Tuning an antibody against a bacterial DUF3795 protein

The target is a bacterial protein containing DUF3795, a domain of unknown function, and the sequence used here may be just one domain of it. The site combines a helical stretch rich in charged residues with neighbouring loops that expose hydrophobic side chains.

Target sequence: MTDKMVAFCGICCTDCPAYIATQKDDEVEKRKVAEQWSKFSPEKPPLKPEEVECDGCFSISGRLFNYCKECQIRKCGLEKGVKNCAYCDEYLCDKLEKFFTQFPDVKKNLEEIRRSL

The binder is an antibody Fv, with a heavy chain (HC) and a light chain (LC).

Starting design: VH: QVQLVQSGAEVKKPGASVKVSCKASGYTFDFLNISWVRQAPGQGIEWMGWILDQYDLINYAQKVQGRVTMTTDRSTSTAYMDLRSLRSDDTAVYYCARVGITSISGNKKYVTIRVWGQGTTVTVSS VL: DVVMTQSPLSLPVTLGQPASISCRSSQSLVDSEGEILLNWFQQRPGQSPRRLIYKVSDRSSGVPDRFSGSGSGTDFTLKISRVEAEDVGFYYCMQNFQEPQTFGGGTKVEIK

Predicted structure:
């Protein structure tokens, strides 16, 4: 049974296709992810398989998808030293509220953690 | 808020050891990321090292390497700093502090100091 | 080691007036991503230090906006736009660019 990795923002990294493909060292799956994710920024050059490699949101060494490197929620969580945003004293900060508007299902993961605290 | 509560003052003889505890209260985390600093009387603040329990990483200041051991006990939310072979110039107030990572560049992690414990006075005298 | 030099060592201030503290590093504190790894701490009388500013200008949670930080790769300033009574105490800069992390010698802020 694999432990669930809930990122700072509530995304489950262990369910992320980039993370899964990276951990399996699966070049076919990395290419599929790269092709699918390139559709979200069609004016940019298509992503290469190596560019979607990701060792998870909490990684401070190793491979990170560029969105994760730039993510202000991840940067904030690392700086605060919290396990994820469910553990933050400023929970439902403006960064999270904006993120949850775009990804409302992800909020549920953090709310579930907060109820168990 | 998370608070850090340190063990009480210690008086030691040269050659002895001291183990300072630092208990986190407020939230229960799976890990403790802690920095240790000290300030001798009339002197500046000196960094001793950090432990990033979350990542199983430890970095000791070269000046105390070989004499210091930093550990954590996740079940009690407590960090420890054990300083051995004490000398009179180890007399200081020792602080633990919660830390974060403010930047990552290549393999280098830039660890900051956020929230400090109340301090533990260690006096080393004959 | 990176040497951190603070000035002034003692800063008498008037309530409601601005105050400024300088810190200078012996080398650049800019990492390869362009972040400036300089922090400011406050220690009120009888209390533990607390962090005010990190990454040269980012205010920690709960720190009033009258505190601001600025600077380049080697010259840094902490400003208090309007000094209040609770701002009395010691202020320290600290670099976390190179280990050992090093602190400035401190600035004592006191009311005239």

Numbering runs sequentially along each chain rather than following an antibody scheme. Binder residues carry HC or LC, and residues without a prefix belong to the target. All structures and outcomes are computed rather than measured, with changes in binding judged by how a structure prediction model scores each variant's interface.

Round 1. The opening substitutions are HC Y27I, HC R98S and HC I101W. HC Y27 packs against and hydrogen-bonds to D89, while HC R98 bonds to the K80 backbone. HC I101, in CDR-H3, rests on I60 and forms backbone hydrogen bonds with L78 and E79. The variant scores far below the starting design, and the model cannot place it with confidence. Lost polar contacts or a tryptophan crowding the backbone pairing could each be responsible.

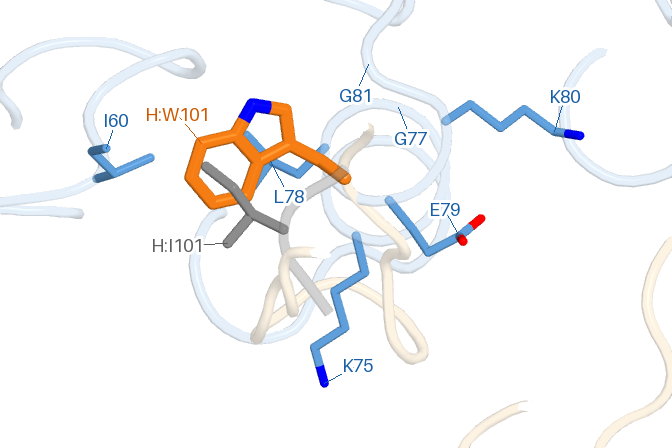
HC I101W overlaid on the earlier pose near target I60, L78 and E79, with the old side chain gray, the new one orange and target residues blue. In every panel, a dashed line is a polar contact in that particular model; only those that persist from model to model count as bonds in the text.

Round 2. HC T28L and HC L57H replace residues that only graze Y87 and I60, respectively. The pair is predicted to be severely damaging, so the starting design stays. No reliable pose emerges, and such faint original contacts do little to explain why.

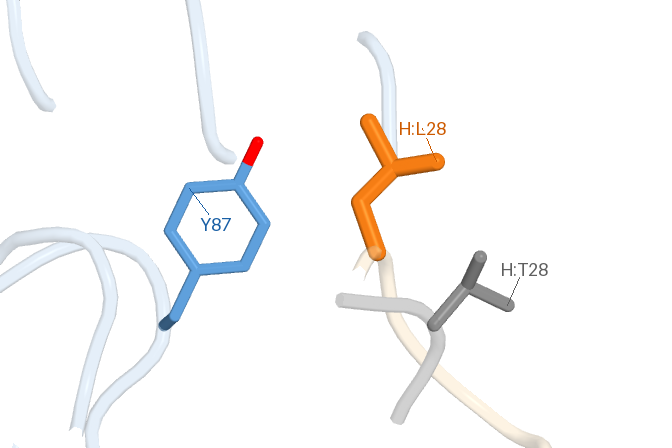
HC T28L beside target Y87.

Round 3. LC S61W changes a CDR-L2 serine that hydrogen-bonds to K80 and E90. By the score, the variant is far inferior to the starting design. Its placement on the target is uncertain, but a large indole ring probably fits poorly where a small hydroxyl sat between charged side chains.

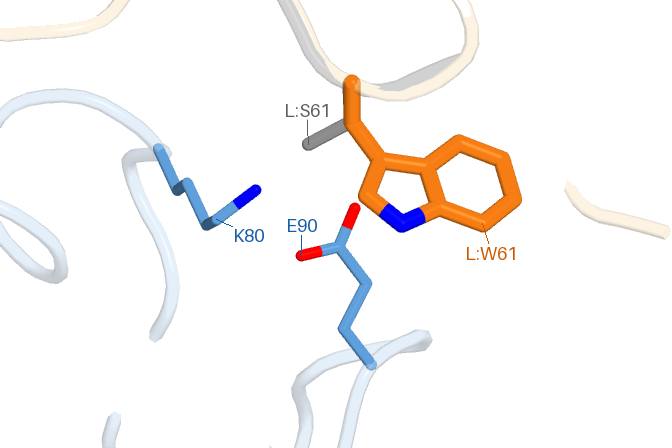
LC S61W overlaid on the earlier pose, with target K80 and E90.

Round 4. HC F29Y adds a hydroxyl to a ring that packs on Y87, and HC T102V removes one from a residue that brushes E79. Together they are predicted to be advantageous, and this becomes the best design so far. HC V102 now packs against E79, while HC Y29 only skims Y87. Valine may suit the nonpolar stem of the glutamate, though neither substitution can be credited separately.

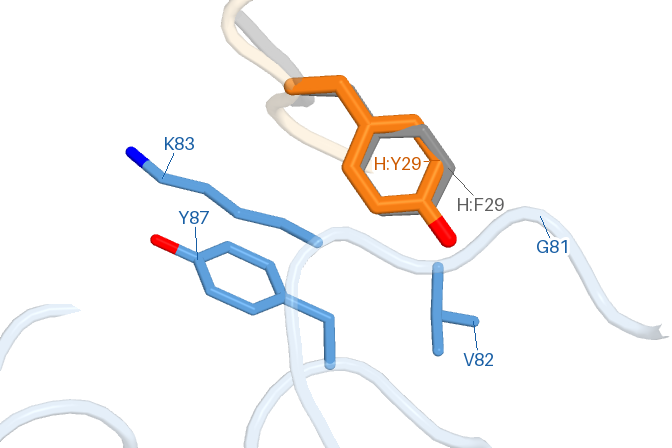
HC F29Y with target G81, V82, K83 and Y87.

Round 5. HC I104M alters a residue lying against I60, and LC S61R replaces the serine, which now hydrogen-bonds only to E90. The result scores below the best design so far. The methionine still meets I60, and the arginine packs on E90 and forms salt bridges with D89 and E90. These attractive contacts do not explain the decline, although fixing long, flexible side chains in place may cost more than it returns.

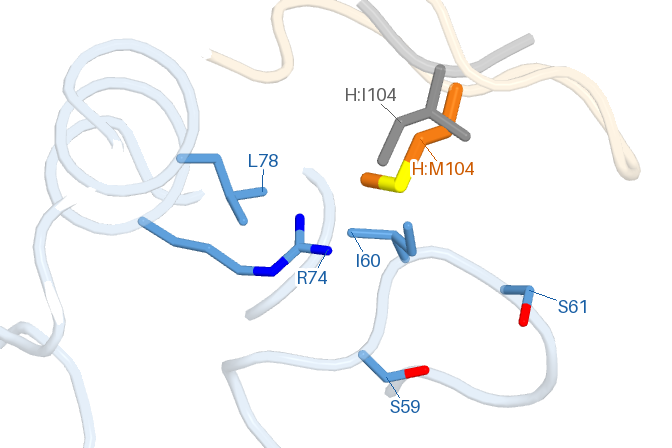
HC I104M with target I60, R74 and L78.

Round 6. HC D30L and HC I104W come next. The aspartate packs against K83 and forms a salt bridge with it, and the isoleucine sits on I60. The prediction is heavily damaging. HC L30 and nearby HC F31 now lean on V82, while HC W104 spreads across I60, R74 and L78. The extra packing may fail to repay the lost salt bridge, or the tryptophan may strain its loop.

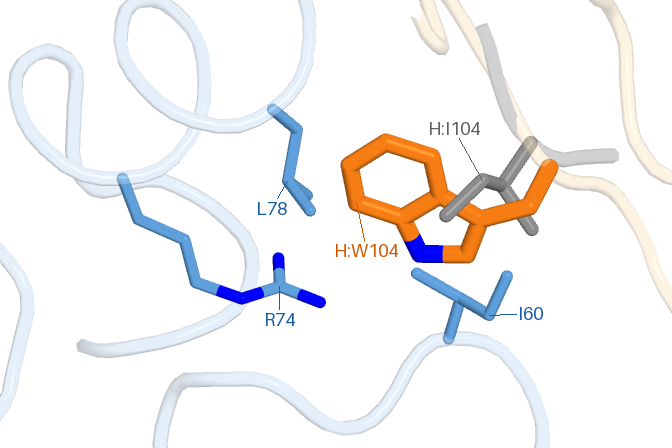
HC I104W with target I60, R74 and L78.

Round 7. HC F31R puts a positive charge in place of a ring that packs on K83. This design is inferior by the score. The arginine finds no stable partner, and the hydrogen bond from HC Y55 to the F58 backbone also disappears. An aromatic face can lie along a lysine's hydrocarbon chain, whereas arginine is probably repelled by its charge.

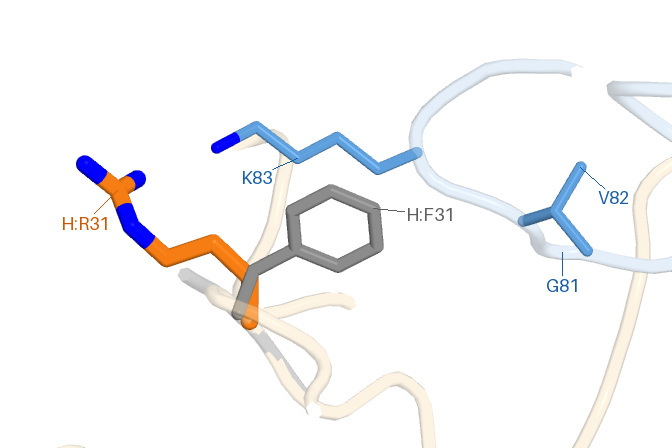
HC F31R with target G81, V82 and K83.

Round 8. HC V102P and HC I104T both fall in CDR-H3, where the valine packs on E79 and the isoleucine on I60. The variant lands far below the best design so far in score, with no dependable pose. Proline may distort the backbone next to HC I101, and threonine offers I60 less hydrophobic surface.

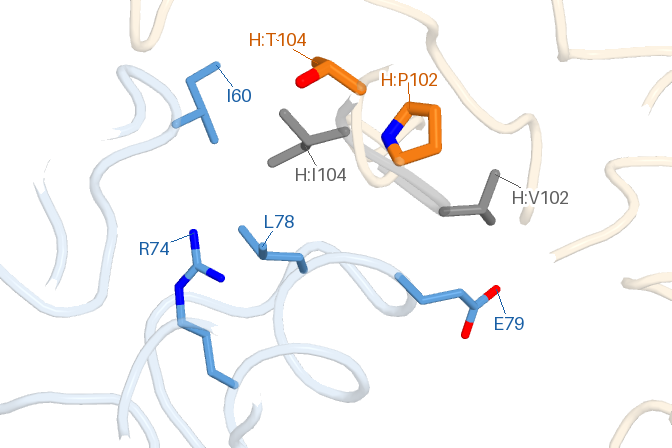
HC V102P and HC I104T overlaid on the earlier pose, with target I60, R74, L78 and E79.

Round 9. HC D30N neutralizes the salt-bridge partner of K83, and HC T112F enlarges a residue in marginal contact with E79. The combination is predicted to be very damaging, and the model settles on no convincing complex. As in round 6, losing the negative charge is a plausible cause, but again a bulky second substitution clouds the reading.

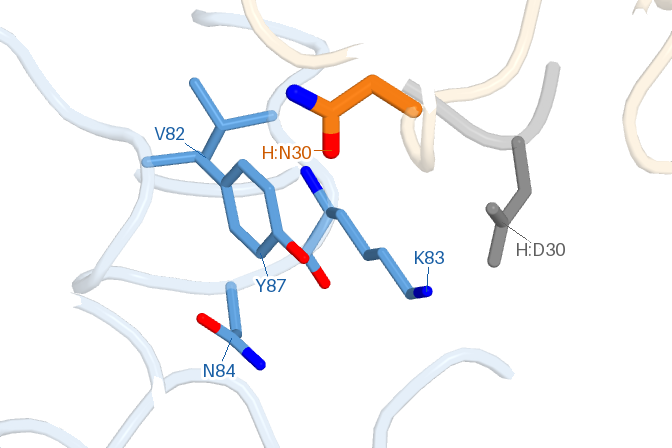
HC D30N overlaid on the earlier pose, with target V82, K83 and Y87.

Round 10. HC Y55W replaces a tyrosine that packs on I60 and hydrogen-bonds to the F58 backbone. It comes with HC G100S, at a glycine lightly touching L78, E79 and G81. By the score, this pair is greatly inferior, and its binding mode is unresolved. Tryptophan lacks the tyrosine's hydroxyl, and even serine may be too large so near the target backbone.

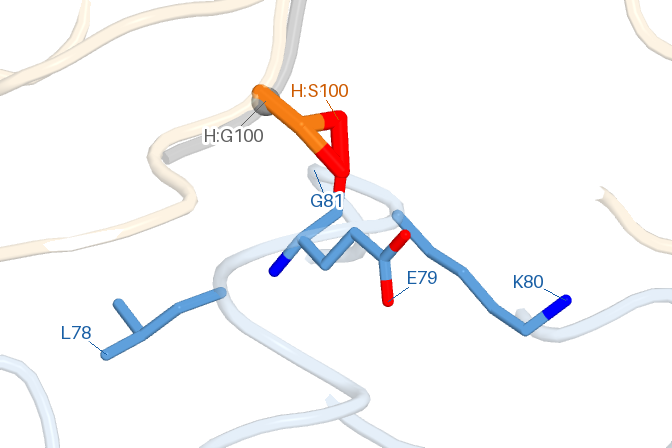
HC G100S with target L78, E79, K80 and G81.

Round 11. HC F31W swaps the ring lying on K83 for a larger one. The substitution is predicted to be tolerated, scoring about level with the best design so far, and is not carried forward. The tryptophan only brushes G81, V82 and K83, and HC D30 stops packing on K83. Taken with round 7, this suggests that a neutral aromatic suits the position, but extra size adds nothing.

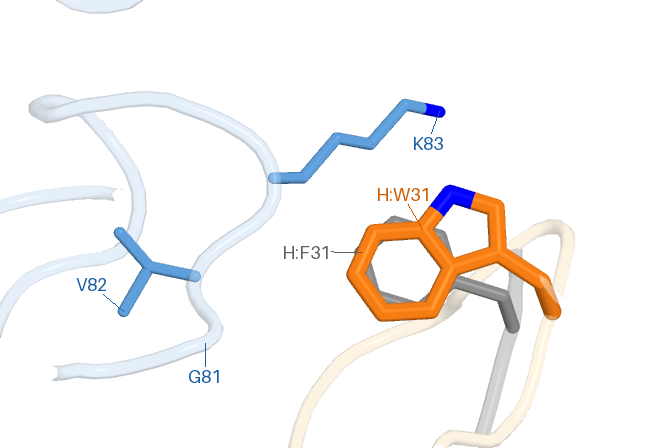
HC F31W with target G81, V82 and K83.

Round 12. HC G100N, made alone, gives a side chain to the glycine that skirts L78, E79 and G81. The variant scores far below the best design so far. The antibody adopts a different pose, in which the asparagine packs on Q23 and hydrogen-bonds to its side chain and backbone. The original arrangement probably needs glycine's small size or backbone freedom, which would also fit round 10.

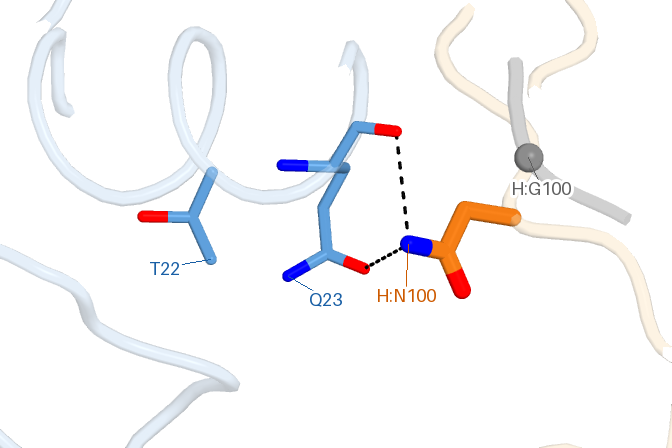
HC G100N with target T22 and Q23, shown with the two designs superimposed.

Round 13. LC S61T adds a methyl group to the serine that bonds to E90. The score is essentially unchanged, and serine stays. Threonine hydrogen-bonds to K80 and E90 and also packs on E90. Compared with tryptophan and arginine, a small hydroxyl-bearing residue seems the more comfortable fit.

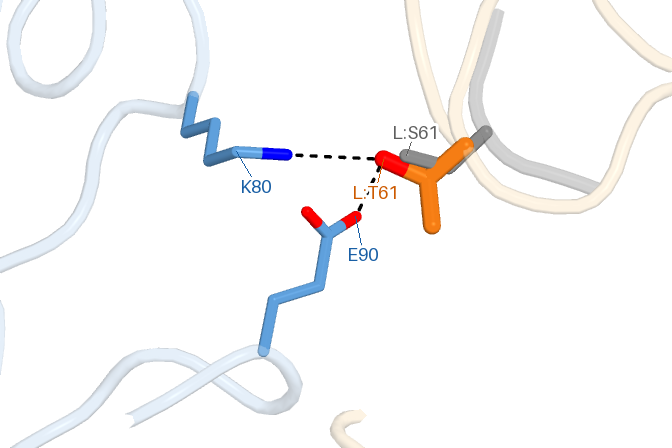
LC S61T with target K80 and E90.

Round 14. HC Y27L changes a tyrosine that met D89 in the starting design but by now has no consistent target contact. The variant is superior by the score and becomes the best design so far. Leucine makes no steady contact either, yet HC Y29 gains a hydrogen bond to the G81 backbone. Meanwhile, the HC Q1 backbone loses its bond to D89, and HC D30 no longer packs on K83. The benefit is probably indirect, through a resettling of CDR-H1.

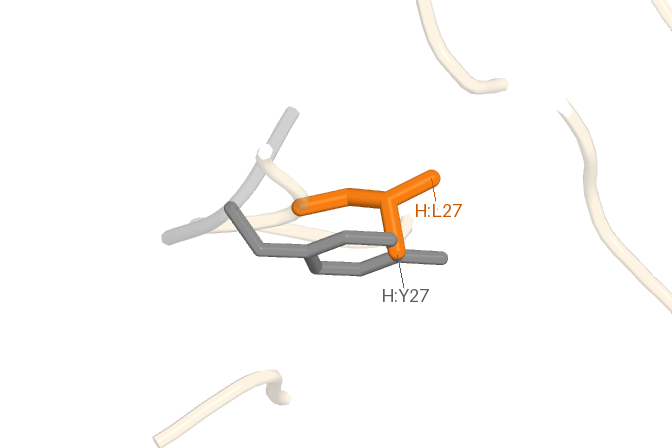
HC Y27L, with no target residue near enough to draw.

Round 15. HC L57I, HC V99I and HC K109P are made together. HC L57 grazes I60, HC V99 lightly meets E79, K80 and G81, and HC K109 packs on I60. The set scores above the best design so far and takes its place. HC P109 keeps the I60 packing, HC I57 still just reaches I60, and HC I99 skims only G81. HC I101 gains packing on L78. Proline may stiffen CDR-H3 in a useful shape, though the gain belongs to the set as a whole.

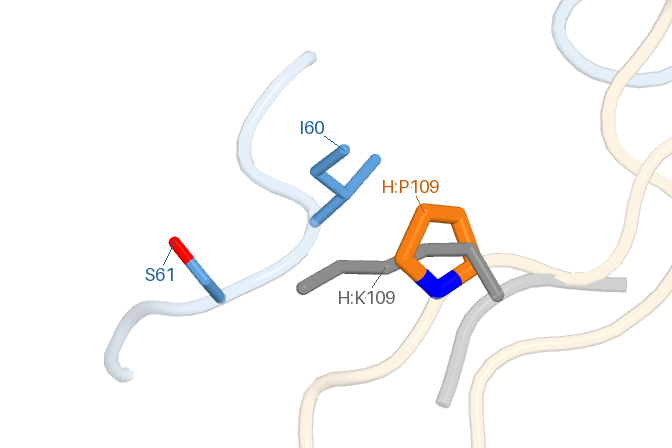
HC K109P with target I60 and S61.

Round 16. The substitutions are HC Y29Q, HC I57F and HC R98D. HC Y29 now packs on V82, K83 and Y87 while bonding to the G81 backbone. HC I57 has only glancing contact with I60, as HC R98 does with K80 and G81. The trio is predicted to be strongly damaging and yields no trustworthy pose. Losing the tyrosine's broad contact is a likely factor, but the added bulk or reversed charge could also matter.

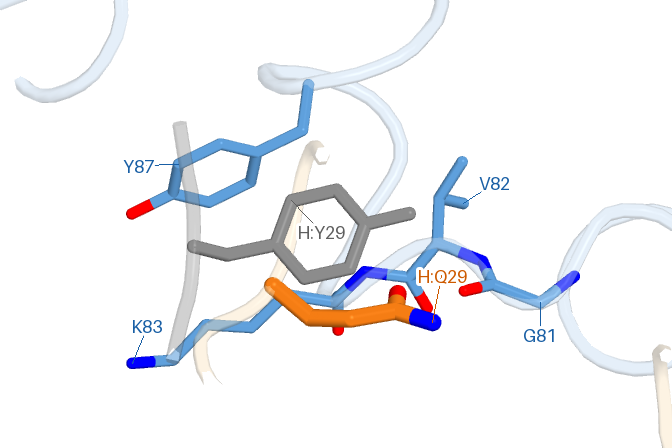
HC Y29Q overlaid on the earlier pose, with target G81, V82, K83 and Y87.

The overall best is the round 15 design, carrying HC Y27L, HC F29Y, HC L57I, HC V99I, HC T102V and HC K109P. It scores far above the starting design, and its interface is predicted with confidence.

Final design: VH: QVQLVQSGAEVKKPGASVKVSCKASGLTYDFLNISWVRQAPGQGIEWMGWILDQYDIINYAQKVQGRVTMTTDRSTSTAYMDLRSLRSDDTAVYYCARIGIVSISGNKPYVTIRVWGQGTTVTVSS VL: DVVMTQSPLSLPVTLGQPASISCRSSQSLVDSEGEILLNWFQQRPGQSPRRLIYKVSDRSSGVPDRFSGSGSGTDFTLKISRVEAEDVGFYYCMQNFQEPQTFGGGTKVEIK

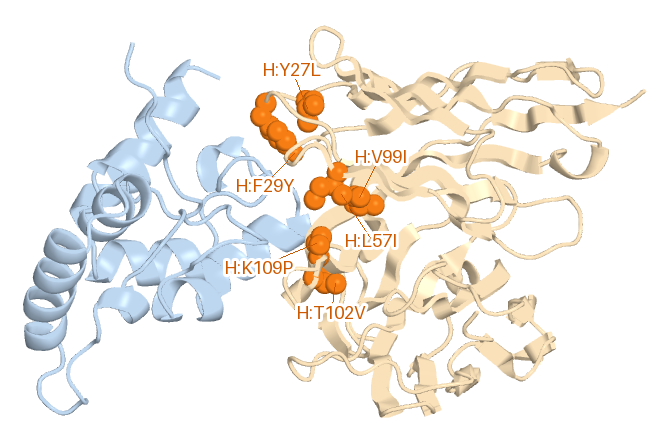
The whole final complex, with the target pale blue, the binder pale orange and side chains that differ from the start as orange spheres.

For this target, the predictions favor hydrophobic cover around I60, supplied by HC Y55, HC I101, HC I104 and HC P109. They also favor a CDR-H3 that hugs L78 and E79, with glycine at HC 100, backbone hydrogen bonds from HC I101 and valine at HC 102. E79 is further held by salt bridges from HC R114 and LC R51 and by packing from LC Y54, although none of these was varied.

Along G81, V82, K83 and Y87, the favored arrangement is tyrosine at HC 29, a neutral aromatic at HC 31 and probably a negative charge at HC 30, supported by leucine at HC 27. Opposite E90, a serine or threonine at LC 61 is enough.

The predictions argue against a side chain at HC 100, a positive charge facing K83 and a bulky residue at LC 61. Replacing HC I104 also looks risky, though it was never changed alone. Extra contacts are a poor guide here, since several variants gain them and still score lower.